The target is the Macro domain of bovine coronavirus replicase polyprotein 1a.

Target sequence: PNVCFVKGDIIKVSKRVKAEVVVNPANGHMAHGGGVAKAIAVAAGQQFVKETTDMVKSKGVCATGDCYVSTGGKLCKTVLNVVGPDARTQGKQSYALLERVYKHLNKYDCVVTTLISAGIFSVPSDVSLTYLLGTAKKQVVLVSNNQEDFDLISKCQITAV

Starting binder: MPRFIFYVPELPSEDEALREVEGMFSPYLRNMELSLERIKDGYRVNVIGINKKGREVPVEIEILKD

The predicted pose of the binder on its target:
């Protein structure tokens, strides 16, 4: 994929680049209780929260690997609410579901995302990055405020040439 | 081409920016040539260096005021 790494906060970055599509590292219940998911829900607003809650009521809990596509309220046009593996409750065999997760991004020409499952869900950043680089095919604005993530993406991108 | 963007609360001096970018990529690139241009909200630094496979790699870095 074409990756632009941005060191910063995903909400500020999304607003600055006027993001059309933002990836939300959601849980299956669309609870948006912490981390990046909470930040997105706050920025997108109550209409987004209601929309995603209603999707769970009508379509059920979103399974690991799947995506509920919603509007982005005040934040952006479209949010991809993806459910990545949760290392706190699932075994390492679930990490392979990151391929399925990152395939959802390929429907859009440019997406803004963090490393899926690498935050609260505790999947190692290098694992998530490996699946992102091996699966996404289009433009990805990859956002992190973490120096270790910068070092990882720098190493991967520069040595891949 | 690898691309990186950094939002900072205050812009460093041009010399500080060049030193910081060189330090960021020195573990991965040797024989780096760096150039800096001023842009609307900060700096664009273009780097060309040699990776561990012996290939020339261009990198673009923007340092922008928050």
């Amino acid at each position: 994929p074409n990756v632009c790494f941005v060191k910063g906060d995903i909400i500020k970055v999304s607003k600055r680049v006027k993001a059309e599509v933002v990836v939300n590292p959601a849980n299956g219940h669309m609870a948006h209780g912490g981390g990046v998911a909470k930040a997105i829900a706050v920025a997108a607003g109550q209409q987004f929260v209601k929309e995603t809650t209603d999707m769970v009521k009508s379509k059920g809990v979103c399974a690991t690997g799947d995506c509920y596509v919603s509007t982005g309220g005040k934040l952006c046009k479209t949010v991809l609410n993806v459910v990545g593996p949760d290392a706190r409750t699932q075994g390492k065999q679930s990490y392979a579901l990151l391929e399925r997760v990152y395939k959802h991004l390929n429907k859009y020409d440019c997406v803004v995302t963090t490393l899926i499952s690498a935050g609260i869900f505790s999947v190692p950043s290098d694992v998530s990055l490996t699946y992102l680089l091996g699966t996404a095919k289009k433009q990805v604005v990859l956002v992190s405020n973490n120096q270790e993530d910068f070092d990882l993406i720098s190493k991967c991108q520069i040595t891949a040439v | 081409m690898p691309r990186f963007i950094f939002y900072v609360p205050e812009l460093p001096s041009e010399d500080e920016a060049l030193r910081e970018v060189e330090g960021m990529f020195s573990p991965y690139l040797r024989n780096m040539e760096l150039s800096l241009e001023r842009i609307k909200d900060g700096y664009r630094v273009n780097v060309i260096g040699i990776n561990k496979k012996g290939r020339e790699v261009p990198v673009e870095i923007e340092i922008l005021k928050d």

All structures and changes in binding described here come from a model's prediction of each variant's interface, not from measurement.

## Step 1: Lys53

What happens when the binder's lysine 53 is mutated to methionine?

Result: Predicted affinity is about the same, and the starting design remains the running best. This loop lysine hydrogen-bonds to the backbone of target Thr159, which methionine only grazes. A new hydrogen bond from binder Arg55 to the backbone of target Val161 may compensate.

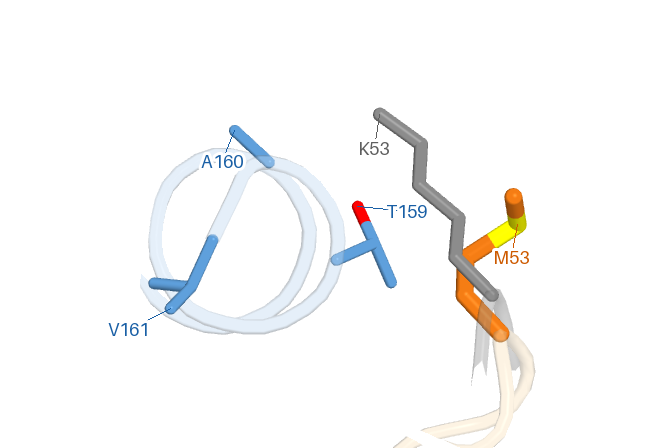
Lysine 53 (gray) to methionine (orange), with target Thr159, Ala160 and Val161 in blue. Throughout, dashed lines are the polar contacts of just the one model drawn; the text counts only contacts that most of the models share.

## Step 2: Lys53

Does reversing the charge, lysine 53 to glutamate, make a difference?

Result: The model finds binding about as likely, so lysine stays. Glutamate also gives up the hydrogen bond to target Thr159, which suggests that this bond contributes little.

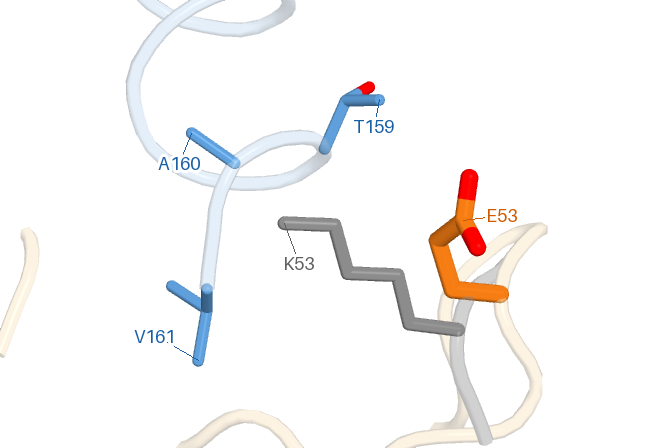
Lysine 53 to glutamate, beside target Thr159, Ala160 and Val161.

## Step 3: Tyr28

How does the binder respond to mutating tyrosine 28 to phenylalanine, in a loop?

Result: Predicted affinity is higher, making this the running best. Removing the hydroxyl ends a hydrogen bond to the backbone of target Asp151. The ring now rests against that residue as well as target Ser154, Lys155 and Ile158, and binder Arg55 bonds to the backbone of target Val161. Perhaps the hydroxyl's bond does not repay the cost of shedding water.

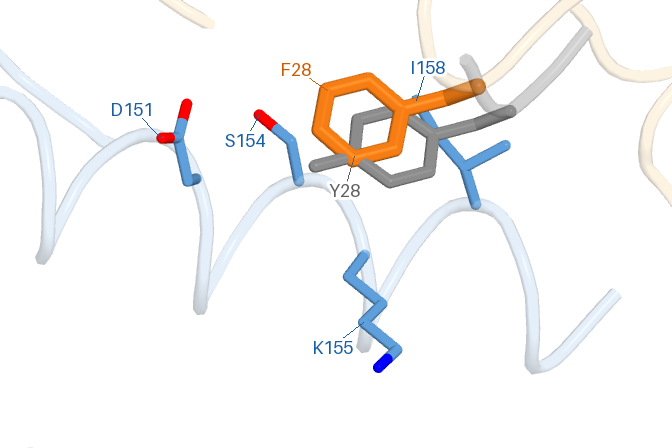
Tyrosine 28 to phenylalanine, with target Asp151, Ser154, Lys155 and Ile158.

## Step 4: Glu56

What follows from glutamate 56 to valine, in the binder's fourth strand?

Result: The variant is less likely to bind, by the model, and is dropped. Glutamate only brushes target Val161, valine makes no lasting contact, and binder Tyr7 gains contact with target Val13. These shifts do not explain the decline.

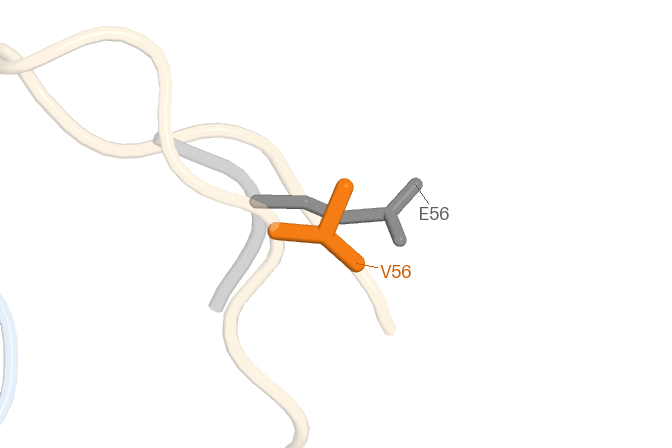
Glutamate 56 to valine, with no target residue near enough to draw.

## Step 5: Pro2

In the binder's opening loop, what does proline 2 to isoleucine do?

Result: Predicted affinity falls, so proline stays. Isoleucine keeps the contact with target Gln157 and adds target Ile158, while binder Val59 loses its contact with Ile158. The new side chain may disturb existing packing, or proline's rigidity may matter.

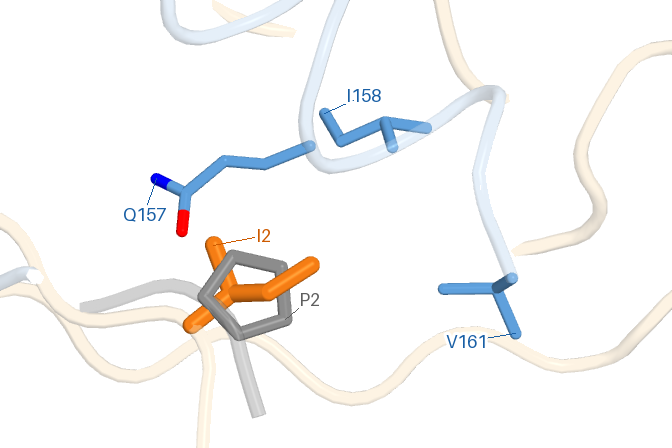
Proline 2 to isoleucine, near target Gln157, Ile158 and Val161.

## Step 6: Ile5

How does isoleucine 5 to tryptophan fare in the binder's first strand?

Result: Predicted affinity is far lower, and the mutation is discarded. Both residues lie against target Cys4 and Val6 and form backbone hydrogen bonds with target Phe5 and Lys7. Tryptophan also reaches target Val17, so lost contacts are not the explanation. Its bulk may strain the paired strands.

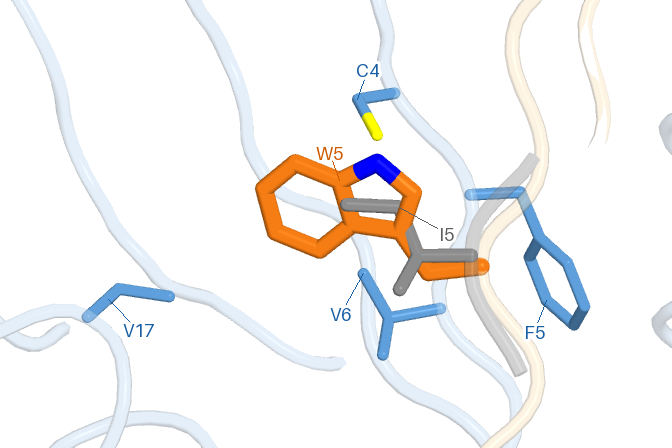
Isoleucine 5 to tryptophan, with target Cys4, Phe5, Val6 and Val17.

## Step 7: Arg3

On the same strand, what is the effect of arginine 3 to lysine?

Result: Predicted affinity hardly moves, and arginine is retained. Lysine preserves both the packing against target Cys4 and the backbone hydrogen bond with target Phe5, so either long, positive side chain seems to serve.

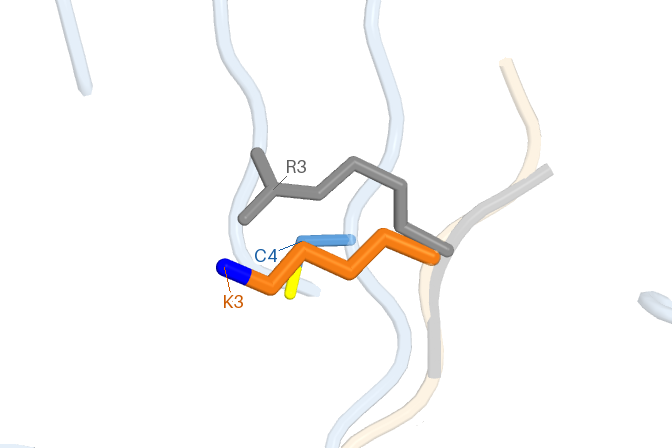
Arginine 3 to lysine, next to target Cys4.

## Step 8: Met24 and Ile61

What if methionine 24 to aspartate, in the binder's first helix, accompanies isoleucine 61 to methionine, in its fourth strand?

Result: Binding becomes more likely, by the model, and both mutations enter the running best. Asp24 keeps the contact with target Phe150 and adds a hydrogen bond to target Gln147. Met61 also reaches Phe150, whereas isoleucine had no stable contact. Binder Tyr7 gains a backbone hydrogen bond with target Lys7 and touches target Val13. Any of these could help, and neither mutation can be credited alone.

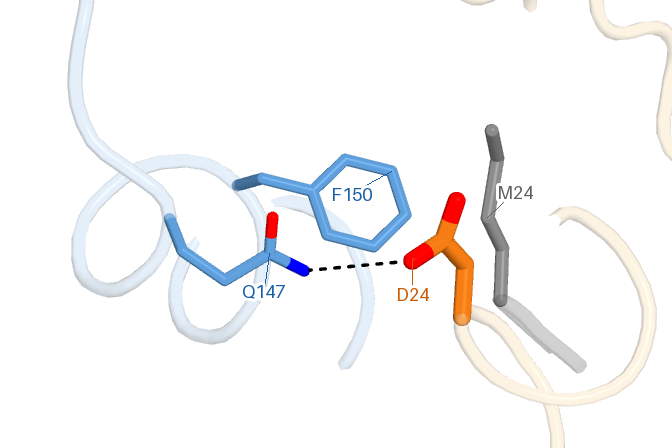
Methionine 24 to aspartate, with target Gln147 and Phe150.

## Step 9: Phe25

One position along the helix, what comes of phenylalanine 25 to glutamate?

Result: The variant is far less likely to bind, by the model, so phenylalanine stays. Its ring sits against target Phe150 and Ile158, whereas with glutamate the binder cannot be placed reliably. A charge is probably costly to bury against these nonpolar side chains.

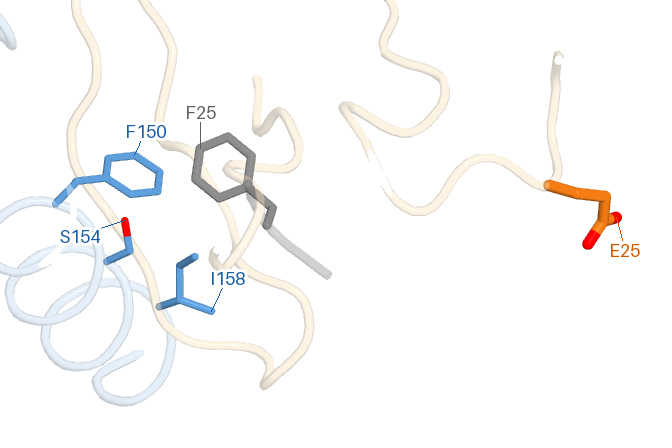
Phenylalanine 25 to glutamate, overlaid on the earlier design's pose, with target Phe150, Ser154 and Ile158.

## Step 10: Val57

Does valine 57 to methionine, in the binder's fourth strand, shift the prediction?

Result: Predicted affinity stays level, and valine is kept. Both side chains touch target Ile158 and Val161. Nearby gains and losses may cancel: binder Lys53, for example, moves its hydrogen bond from the backbone of target Thr159 to that of Ala160.

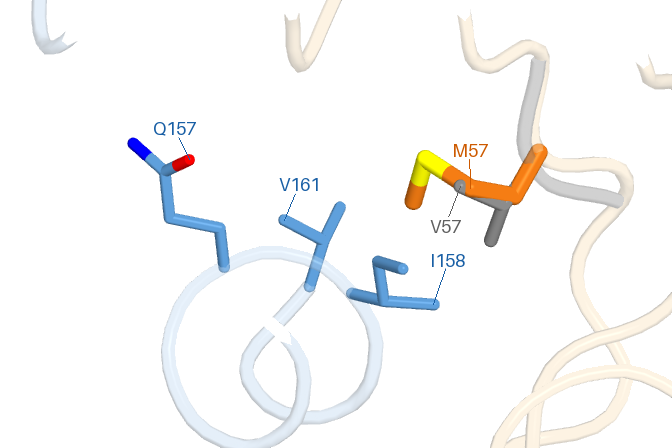
Valine 57 to methionine, beside target Gln157, Ile158 and Val161.

## Step 11: Phe4

What does phenylalanine 4 to tyrosine do in the binder's first strand?

Result: Predicted affinity rises, giving a new running best. The ring still lies against target Phe5 and Phe150, and its contact with target Ser154 becomes a hydrogen bond. A polar partner for the hydroxyl plausibly explains the gain, which comes even though binder Met61 loses contact with Phe150.

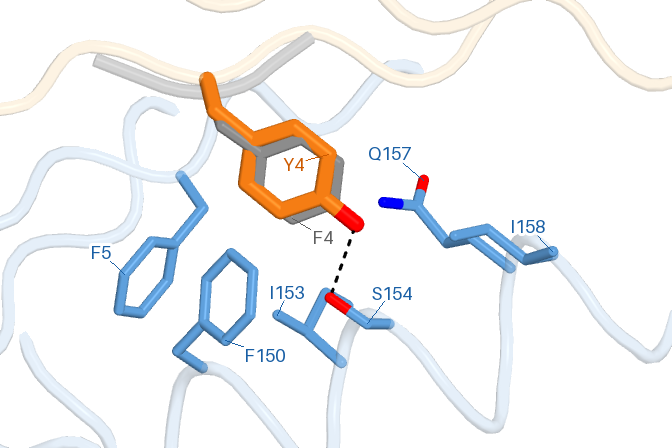
Phenylalanine 4 to tyrosine, among target residues including Phe5, Phe150 and Ser154.

## Step 12: Tyr4

And if the same position goes from tyrosine 4 to methionine?

Result: Predicted affinity drops sharply, so tyrosine stays. Methionine touches target Phe5, Phe150 and Ser154 but loses the hydrogen bond. Since phenylalanine lacks that bond too, the size of the drop suggests that the ring also matters between these aromatic neighbors.

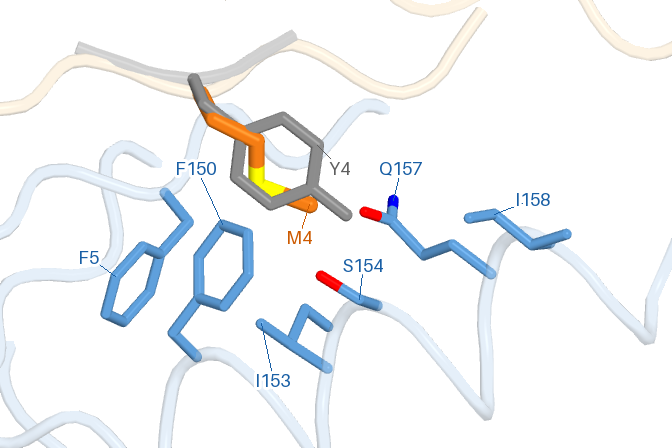
Tyrosine 4 to methionine, with target residues including Phe5, Phe150 and Ser154.

## Step 13: Arg55

How does the binder take arginine 55 to glycine, in its fourth strand?

Result: It is about as likely to bind, by the model, and arginine remains. Glycine gives up the contact with target Val161, so that packing at the chain's end appears dispensable.

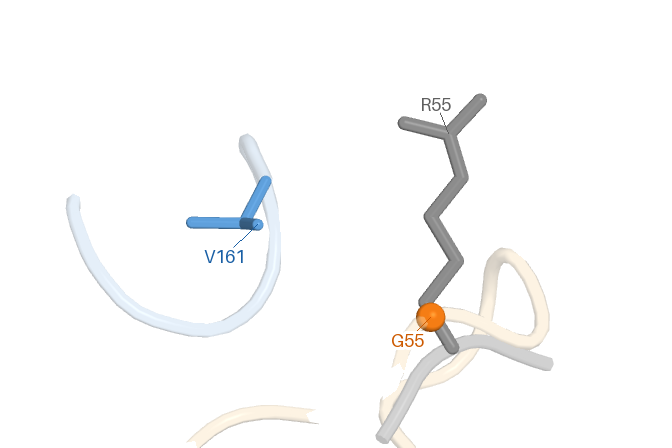
Arginine 55 to glycine, near target Val161.

## Step 14: Asp24 and Phe25

What happens when the binder's first helix carries both aspartate 24 to serine and phenylalanine 25 to leucine?

Result: The pair lowers predicted affinity, and neither is kept. Ser24 touches target Phe150 as aspartate does, but Leu25 scarcely reaches target Phe150 and Ile158. Losing the ring's packing is the likelier cause, though neither mutation is tested alone.

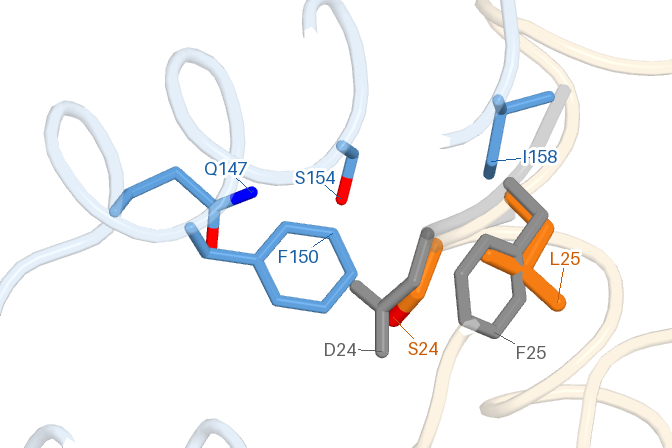
Aspartate 24 to serine and phenylalanine 25 to leucine, with target Gln147, Phe150, Ser154 and Ile158.

## Step 15: Tyr7

Where does tyrosine 7 to leucine, in the first strand, leave the binder?

Result: Predicted affinity is essentially unchanged, so tyrosine stays. Leucine loses target Val6 but keeps the backbone bond with target Lys7 and the packing against Val13 and Arg16, which may be enough. The salt bridge to target Arg16 passes from binder Asp66 to Asp41.

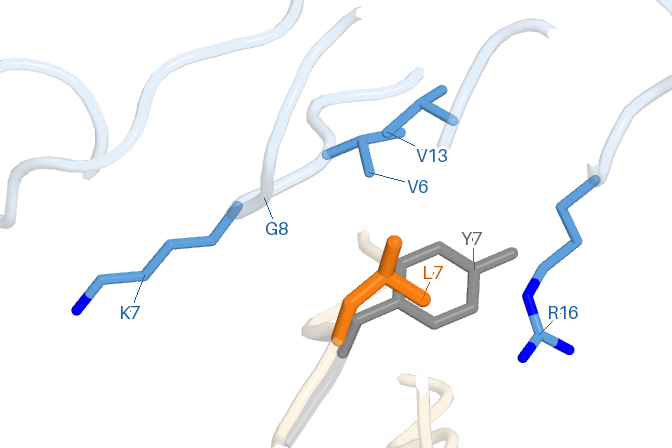
Tyrosine 7 to leucine, with target Val6, Lys7, Val13 and Arg16.

## Step 16: Ile5 and Leu29

What comes of combining isoleucine 5 to threonine, in the binder's first strand, with leucine 29 to glutamine, in a loop?

Result: By the model, binding is far less likely, and both mutations are dropped. Ile5 normally meets target Cys4 and Val6, and Leu29 meets target Ile158, but the variant has no dependable predicted placement. Making both sites more polar probably weakens hydrophobic packing, though each mutation's share is unknown.

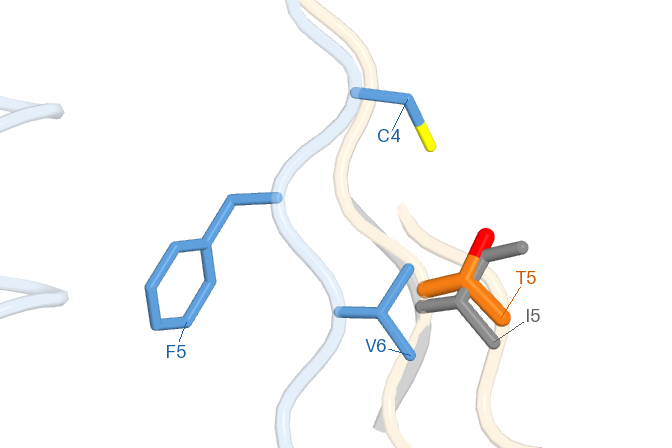
Isoleucine 5 to threonine, overlaid on the earlier design's pose, with target Cys4, Phe5 and Val6.

## What the predictions favor

The overall best is the design from step 11, with far higher predicted affinity than the start and a confidently modelled interface. It carries phenylalanine 4 to tyrosine, methionine 24 to aspartate, tyrosine 28 to phenylalanine and isoleucine 61 to methionine.

Final binder: MPRYIFYVPELPSEDEALREVEGDFSPFLRNMELSLERIKDGYRVNVIGINKKGREVPVEMEILKD

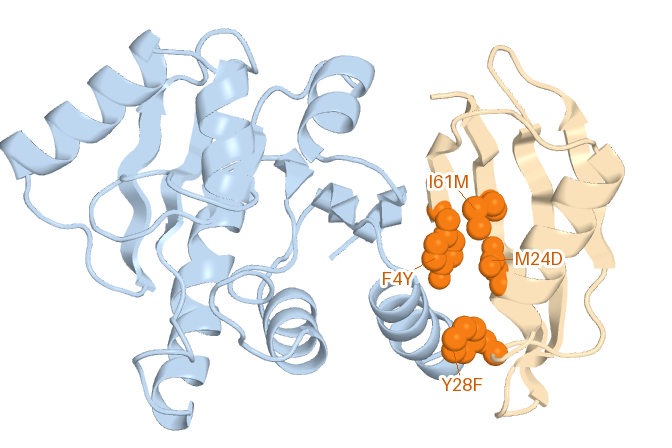
The final complex, with the target pale blue, the binder pale orange and side chains that differ from the start as orange spheres.

The predictions favor a binder whose first strand pairs with the backbone of target Phe5 and Lys7. On that strand, position 4 does best with tyrosine, its ring against target Phe5 and Phe150 and its hydroxyl bonded to Ser154. Position 5 suits a medium-sized hydrophobe such as isoleucine.

Around target Phe150 and Ile158, the model prefers nonpolar cover from binder Phe25 and Phe28, probably helped by Leu29. Binder Asp24 and Met61 are supported only as a pair, while positions 3, 7, 53, 55 and 57 tolerate the substitutions tried.

In the binder, the predictions argue against glutamate at 25, tryptophan at 5, methionine at 4, polar residues at 5 and 29 together, and probably a smaller side chain at 25. They also favor keeping Pro2 and Glu56, although the contacts say less about why.